# Substitutions in a minibinder against a phytanoyl-CoA dioxygenase family protein

The target was a phytanoyl-CoA dioxygenase family protein from the FCB group.

Target sequence: MAMNPNTLSQDDQQVVNVAKRDGIAILPDLLTPAEVDLVRQDFDQLHIDLGKGPGTPGVRDSLSGDKLLPYGYVAALFSHPRLMAVVCAILGEEHPWAWQLKTNRYTPEHVGVCRHTDGVAGELSPPFTRQSMAVFLDDIDAESGALTYVPGSHKWHFADPDDPDKLSPTQEQIDAGDYVPATLRAGSVVLRVPEVWHAVIPIHRLRRYVTTSYMIRGSLSTAMEERIIAERERRAAHSLDHVPDRLRPYYAVT

Starting binder sequence: MNEKVVKKILSTQPMGEDMEFLFEEFAEEQGLTDEEAKLYISVMQAPHTIRNFDPKSDEFDLILKLYVEFTQWLKDEGLLKDEDVV

Predicted complex (target, then binder):
């Protein structure tokens, strides 16, 4: 049902429209508070099991790949039906590939992330073929760790192919942008295109999220596509014992 | 030798999201500390800043070593052609 882009709710269609227009949109309350707690339990346990513990002030911990698969509430988020319906509609792709299943944990005293764009990635990921998502496990406000961004900036430097300065923004241009904050409750999703100019303000409270990137099939190099296909095969072979029953039909298809 | 590697770093595209993810995979395979990985990522997101490091520092040596090793790892993975190192 939610996998068909033509069946999106009016509110979720508005999220799609904002994501395309601005480069960032919030999909509110993907998870209930109880579901957030289950994801938090897996998230915290995987950090213990994989040697990161409760975290060090000012240090970002990042874990990725197949080692996350035993943690079913974390691993199943990239195939969540409501999320997938929105992502498919943004990309115009019925069966996007997911890559870079990852957890990020920022602790208090972390300085944040300077203003930048990810849209200069070269041949691995052509412009406008990717849609990133981050499911946040903590409330994010304008005082701690807010993602800030320049709405619409993802379109500026790819709109004029006759001006080489418009293909790759300078750091001076990025720094001069008019940044606005994105705020959200735990259980909500940040939808971001790589190209949008963005930053993260200094972090004063625990900031945890699960993220992946979705891509249009056939948009990547042969070597990259072979890598993604191999990752999908490993995911499909993985035990589903830890995946919640309601998510099992969607777990391996992305 | 260091001068050649610095020249290559200065001509490298700033590390984007795909390269950061691949580097984190490489870093895990190599057993890098989080501090070591973050140092490299921060420099390669703004490659011109390599010029701000003391060439005699341990940090400078590490950045150059990781550039060479990660570039070779990308080639071994089929994600970078031998002549495409920039």

Every structure and outcome below reflects how a prediction model saw the interface, and none was measured in a laboratory.

## Trial 1. Thr12→Ser

The binder carrying Thr12→Ser outperformed the starting design in silico and became the incumbent. Neither residue made a stable contact with the target from this loop position, and elsewhere binder Leu79 stopped packing against target Arg227. The contacts did not explain the gain.

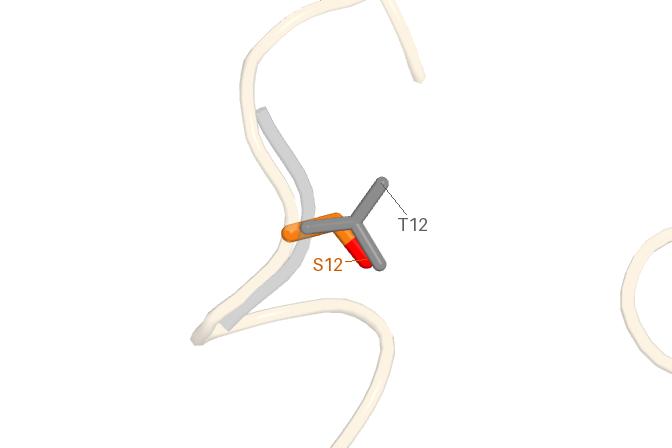
Thr12→Ser, with the old binder laid onto the new pose and the old side chain in gray, the new in orange; target residues, blue in close-ups, are too distant to appear. These views use one predicted model apiece and draw its polar contacts as dashes; the description keeps to bonds found in a majority of the models.

## Trial 2. Gly16→Ser

With Gly16→Ser, predicted affinity decreased sharply. The loop glycine had grazed target His116 and Asp118, whereas serine grazed Asp118 and Glu123, and binder Gln13 lost its packing against His116. Glycine fits tight spaces and adopts backbone angles that other residues resist, so even a small side chain may have disturbed the loop.

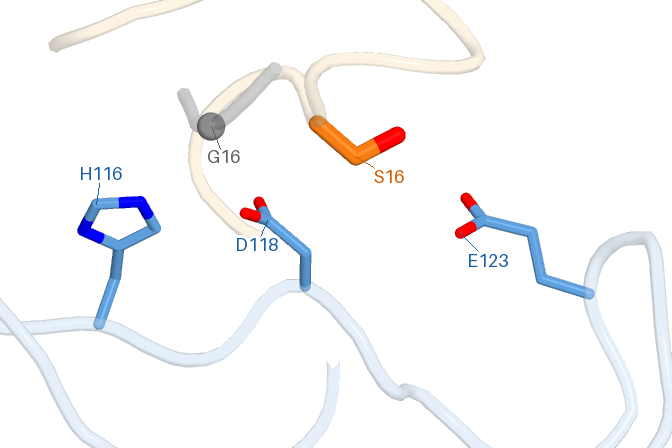
Gly16→Ser with target His116, Asp118 and Glu123.

## Trial 3. Gln13→Glu, Asp18→Leu and Phe21→Ser

Together, Gln13→Glu, Asp18→Leu and Phe21→Ser were strongly disfavored by the calculation. Binder Gln13 had rested on target His116 and hydrogen-bonded to the Thr117 backbone, while glutamate bonded to the Ala121 backbone instead.

In helix 2, binder Asp18 had formed a salt bridge with target Arg130 and a backbone hydrogen bond to Asp118. Leucine exchanged these for packing against target Trp99, Arg130 and Met224. Binder Phe21 had lain against target Trp99 and Gln100, but serine reached only Trp99, adding a hydrogen bond to it. Losing the charge pair or the aromatic ring could have been costly, although no substitution was tested separately.

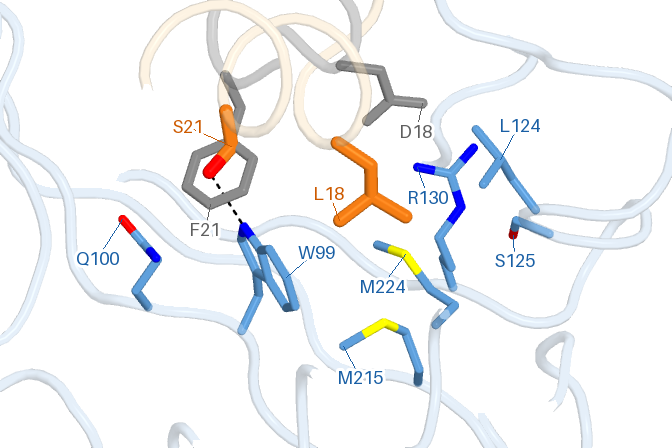
Asp18→Leu and Phe21→Ser among target residues including Trp99, Gln100, Leu124, Arg130 and Met224.

## Trial 4. Leu22→Asp

Leu22→Asp made the design far less likely to bind, by the model. This helix 2 leucine had only brushed target Leu124 and Met224, yet the variant could not be placed reliably on the target. A carboxylate may have been poorly tolerated beside these nonpolar residues, or may have destabilized the helix.

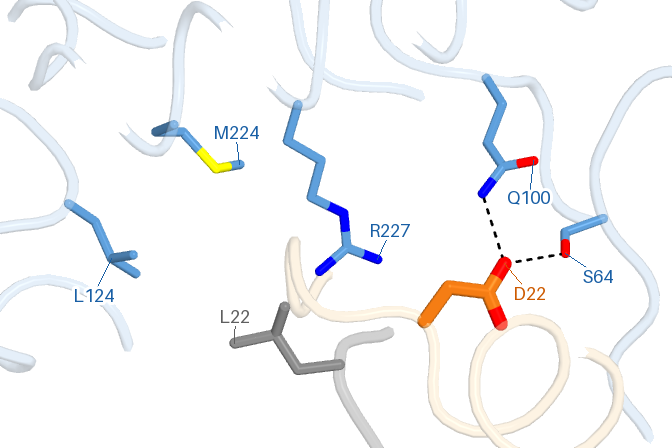
Leu22→Asp with target Ser64, Gln100, Leu124, Met224 and Arg227.

## Trial 5. Lys38→Tyr

The Lys38→Tyr variant underperformed the incumbent by a wide margin in silico. From helix 3, lysine had paired with target Asp61 and lain against Val59, despite the nearby positive charge of Lys52. Tyrosine leaned on target Arg60 instead.

Binder Asp18 and Leu22 gained packing against target Trp99 and Arg227, respectively, while binder Gln13 left target His116. The new packing apparently could not replace the salt bridge.

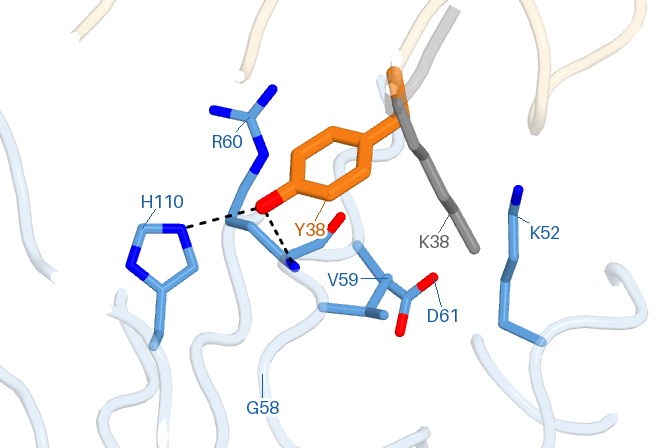
Lys38→Tyr near target residues including Lys52, Val59, Arg60 and Asp61.

## Trial 6. Trp73→Asp

The calculation heavily disfavored Trp73→Asp. The helix 5 tryptophan had made only glancing contact with target Arg227, and the variant had no dependable predicted placement. Although an acid might be expected to suit an arginine, the large ring may have been supporting the binder's own fold.

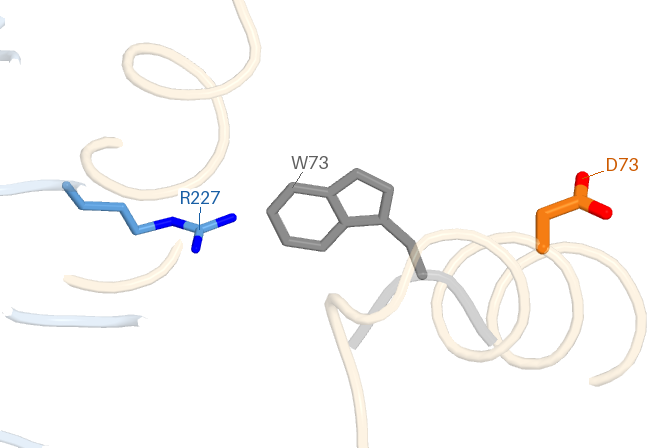
Trp73→Asp beside target Arg227, with the variant laid onto the earlier design's pose.

## Trial 7. Glu17→Lys

Glu17→Lys produced a large decrease in predicted affinity. In helix 2, glutamate had formed a salt bridge with target Arg192. Lysine kept the backbone hydrogen bond to target Asp118 and found a hydrogen bond to Thr211, but set a positive charge beside Arg192. Turning attraction into repulsion was the likely cause.

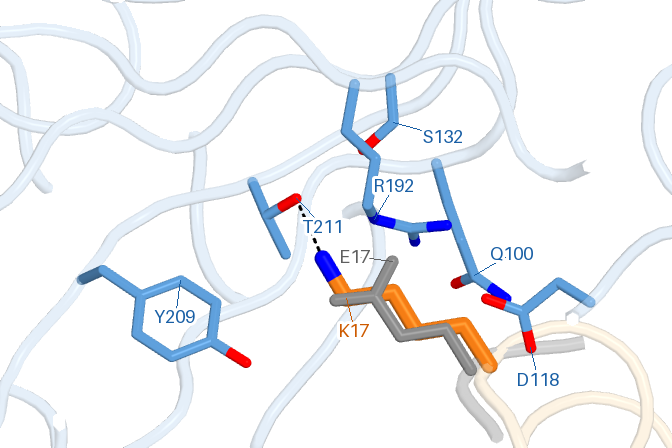
Glu17→Lys among target residues including Asp118, Ser132, Arg192 and Thr211.

## Trial 8. Gln45→Leu

After Gln45→Leu, the model judged binding much less likely. The helix 3 glutamine had hydrogen-bonded to target Tyr106, packed against Val113 and made a backbone-to-backbone hydrogen bond with Cys114. Leucine held no persistent contact, and the binder shifted.

Binder Gln13, Glu17 and Glu20 also lost interactions with target His116, Asp118 and Lys102, respectively. Glutamine thus appeared to help seat the whole binder.

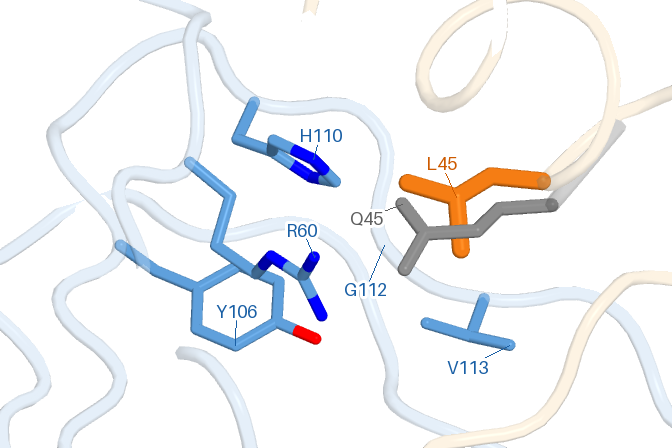
Gln45→Leu with target Arg60, Tyr106, His110, Gly112 and Val113.

## Trial 9. Gly16→Glu, Glu25→Arg and Ile41→Lys

The combination of Gly16→Glu, Glu25→Arg and Ile41→Lys greatly underperformed in silico, yielding no trustworthy arrangement of the complex. In the incumbent, Gly16 had skimmed target His116 and Asp118, Glu25 in helix 2 had paired with target Arg227, and Ile41 in helix 3 had just reached target Arg60. Each substitution could have brought like charges together, but their effects could not be separated.

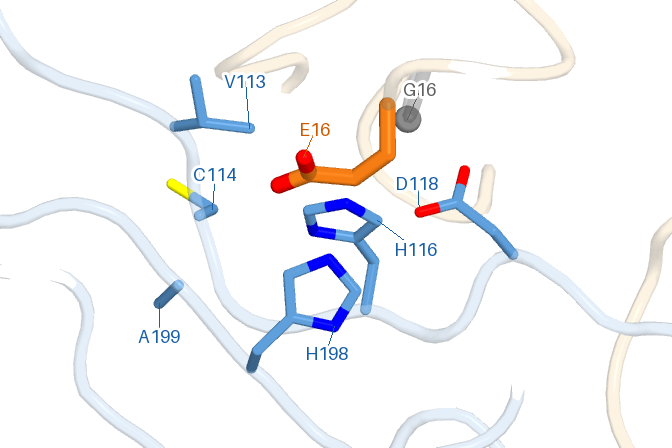
Gly16→Glu near target residues including Cys114, His116 and Asp118, with the variant laid onto the earlier design's pose.

## Trial 10. Gln72→Arg

With Gln72→Arg, predicted affinity increased, and the substitution joined Ser12 in the incumbent. Neither side chain at this helix 5 position engaged the target consistently, so the contacts offered no explanation. An effect on the binder's helix or surface charge was possible.

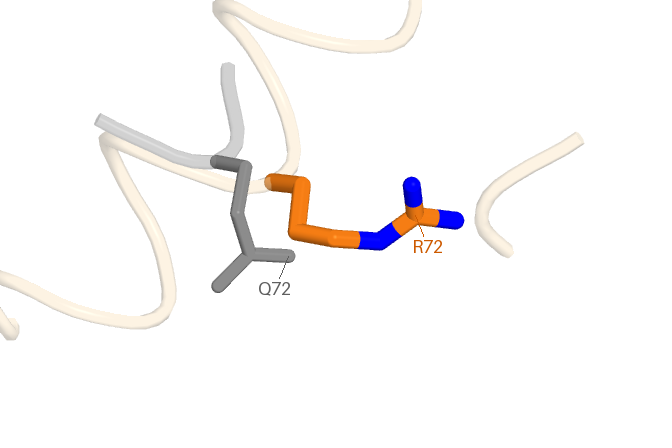
Gln72→Arg, with no target residue near enough to draw.

## Trial 11. Gly16→Gln

Gly16→Gln was strongly disfavored by the calculation. Glutamine packed against target Asp118, which glycine had only grazed, but the binder moved and its Gln13 came away from target His116. Binder Asp18 escaped the like charge of target Asp118, evidently without compensating. As with serine, adding a side chain seemed to unsettle the loop.

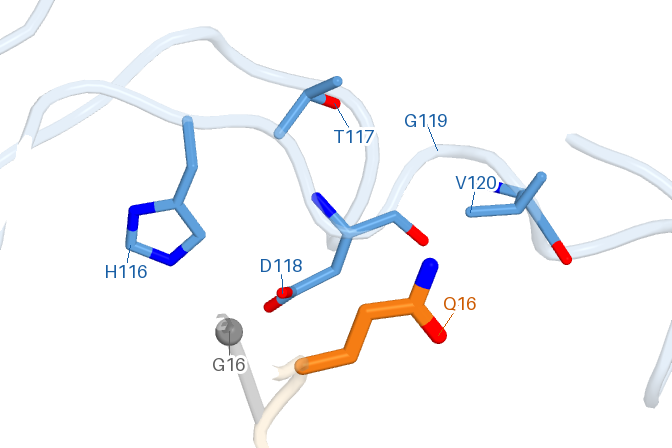
Gly16→Gln beside the target segment from His116 to Val120.

## Trial 12. Lys7→Glu, Asn52→Gln and Phe53→Tyr

A design combining Lys7→Glu, Asn52→Gln and Phe53→Tyr was more likely to bind, by the model, and all three substitutions were carried forward. These positions, in helix 1, helix 4 and a loop, had no lasting target contact before or after.

Elsewhere, binder Glu17 gained packing against target Asp118 and a hydrogen bond to Ser213. Binder Asp18 gained a backbone-to-backbone hydrogen bond with target Asp118, and their charges no longer sat close together. Packing was lost between binder Asp18 and target Leu124, and between binder Phe21 and target Gln100. An indirect adjustment of helix 2 may have helped, but no single substitution could be credited.

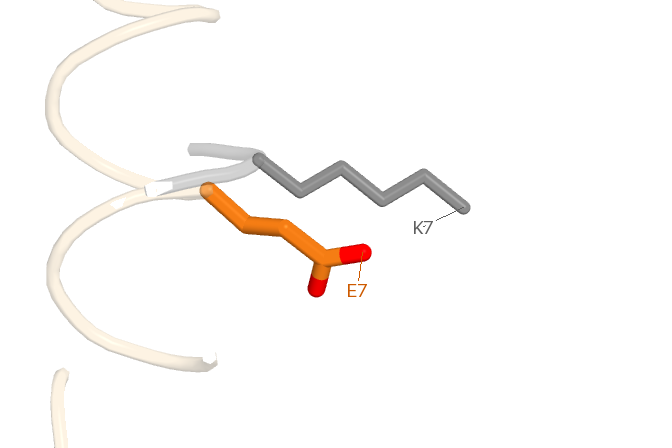
Lys7→Glu, with no target residue within drawing range.

## Trial 13. Gln13→Tyr

Introducing Gln13→Tyr decreased predicted affinity steeply. In the incumbent, this loop glutamine rested on target Gln171. Tyrosine instead lay against target Val120, Pro169 and Thr170 and hydrogen-bonded to the Pro169 backbone.

Binder Asp18 and Leu22 gained contact with target Leu124. However, Asp18 lost its backbone bond and packing with target Asp118, and binder Glu17 lost its bond to target Ser213. The ring's local gains seemed to come at the expense of helix 2.

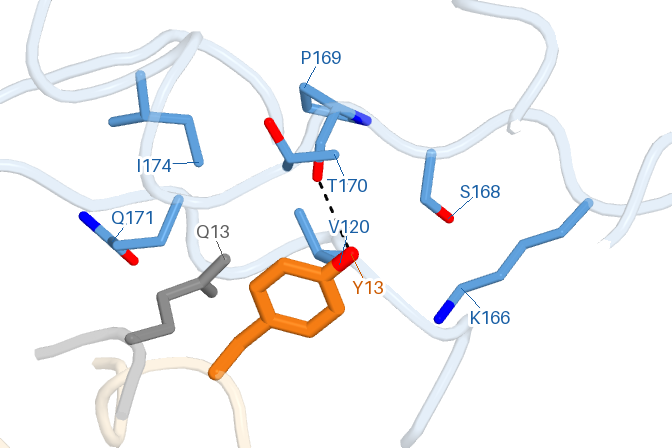
Gln13→Tyr among target residues including Val120, Pro169, Thr170 and Gln171.

## Trial 14. Gly16→Leu

The Gly16→Leu variant substantially underperformed the incumbent in silico. Glycine had lightly touched target His116, Thr117 and Asp118, whereas leucine brushed Asp118 and Val120 from a different binding pose. Small polar, larger polar and hydrophobic replacements had all fared poorly, suggesting a need for glycine's size or flexibility.

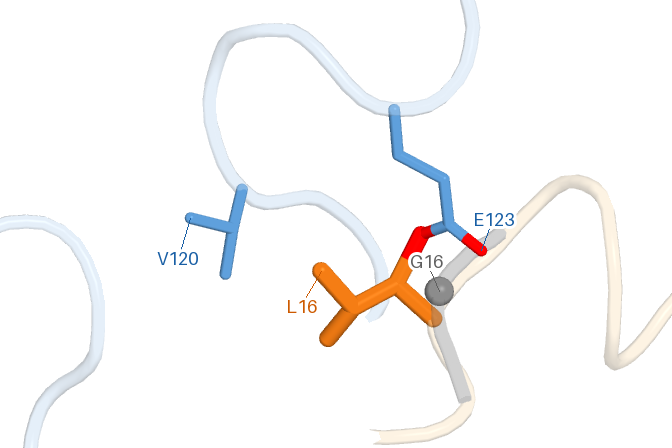
Gly16→Leu with target Val120 and Glu123, the old binder laid onto the new pose.

## Trial 15. Gln45→Tyr

Gln45→Tyr left the design far less likely to bind, according to the model. Glutamine's packing against target Val113 and backbone bond with Cys114 dwindled to marginal contacts as the binder shifted. Binder Gln13 and Pro14 left target Gln171, and binder Asp18 lost its backbone bond with target Asp118.

New packing of binder Asp18 and Leu22 against target Trp99, and of binder Met19 against target Leu124, did not make up the difference. Since tyrosine can form hydrogen bonds yet fared poorly like leucine, glutamine's slender shape may have mattered alongside its polarity.

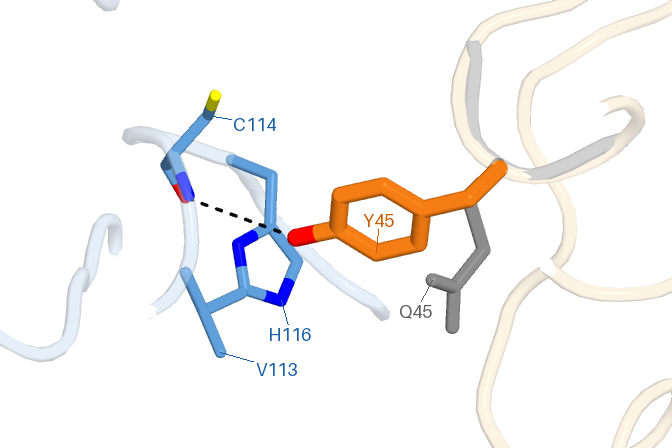
Gln45→Tyr with target Val113, Cys114 and His116, the old binder laid onto the new pose.

## The final design and what the predictions favored

The best design came from trial 12 and carried Lys7→Glu, Thr12→Ser, Asn52→Gln, Phe53→Tyr and Gln72→Arg. It far outperformed the start in silico and had a confidently predicted interface, although none of these residues steadily contacted the target.

Final binder sequence: MNEKVVEKILSSQPMGEDMEFLFEEFAEEQGLTDEEAKLYISVMQAPHTIRQYDPKSDEFDLILKLYVEFTRWLKDEGLLKDEDVV

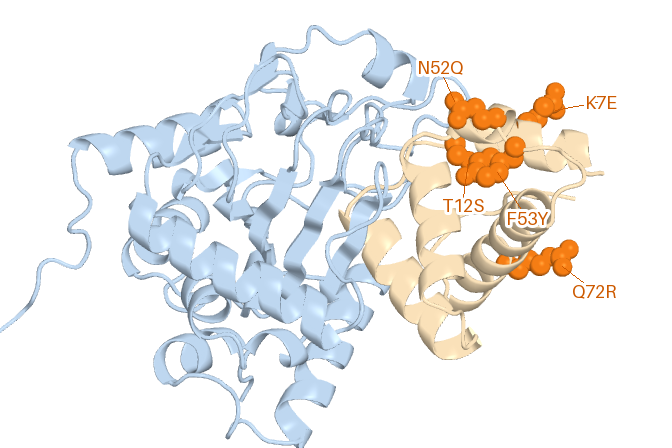
The final complex, with the target pale blue, the binder pale orange and the side chains that differ from the start as orange spheres.

The predictions favored an acidic binder face against the target's basic residues. Binder Glu17 paired with target Arg192, Asp18 with Arg130, Glu20 with Arg60 and Lys102, and Glu24 with Lys102, while binder Glu25, Glu29 and Glu77 converged on target Arg227. In helix 3, binder Asp34 and Lys38 complemented target Lys52 and Asp61. Of these binder positions, only Glu17 and Lys38 were tested alone.

Nonpolar side chains accompanied the charges, with binder Phe21 against target Trp99 and Ile228, Leu22 and Leu79 against target Met224, and Trp73 against target Arg227. The favored seating also used binder Gln13 and Pro14 against target Gln171, glycine at position 16, and Gln45 beside target Val113 and Cys114.

The calculations argued against a side chain at binder position 16, charge reversal at 17, aspartate at 22 or 73, tyrosine at 13, 38 or 45, and leucine at 45. They favored preserving the contacting residues, even those that touched only lightly, and varying positions away from the interface.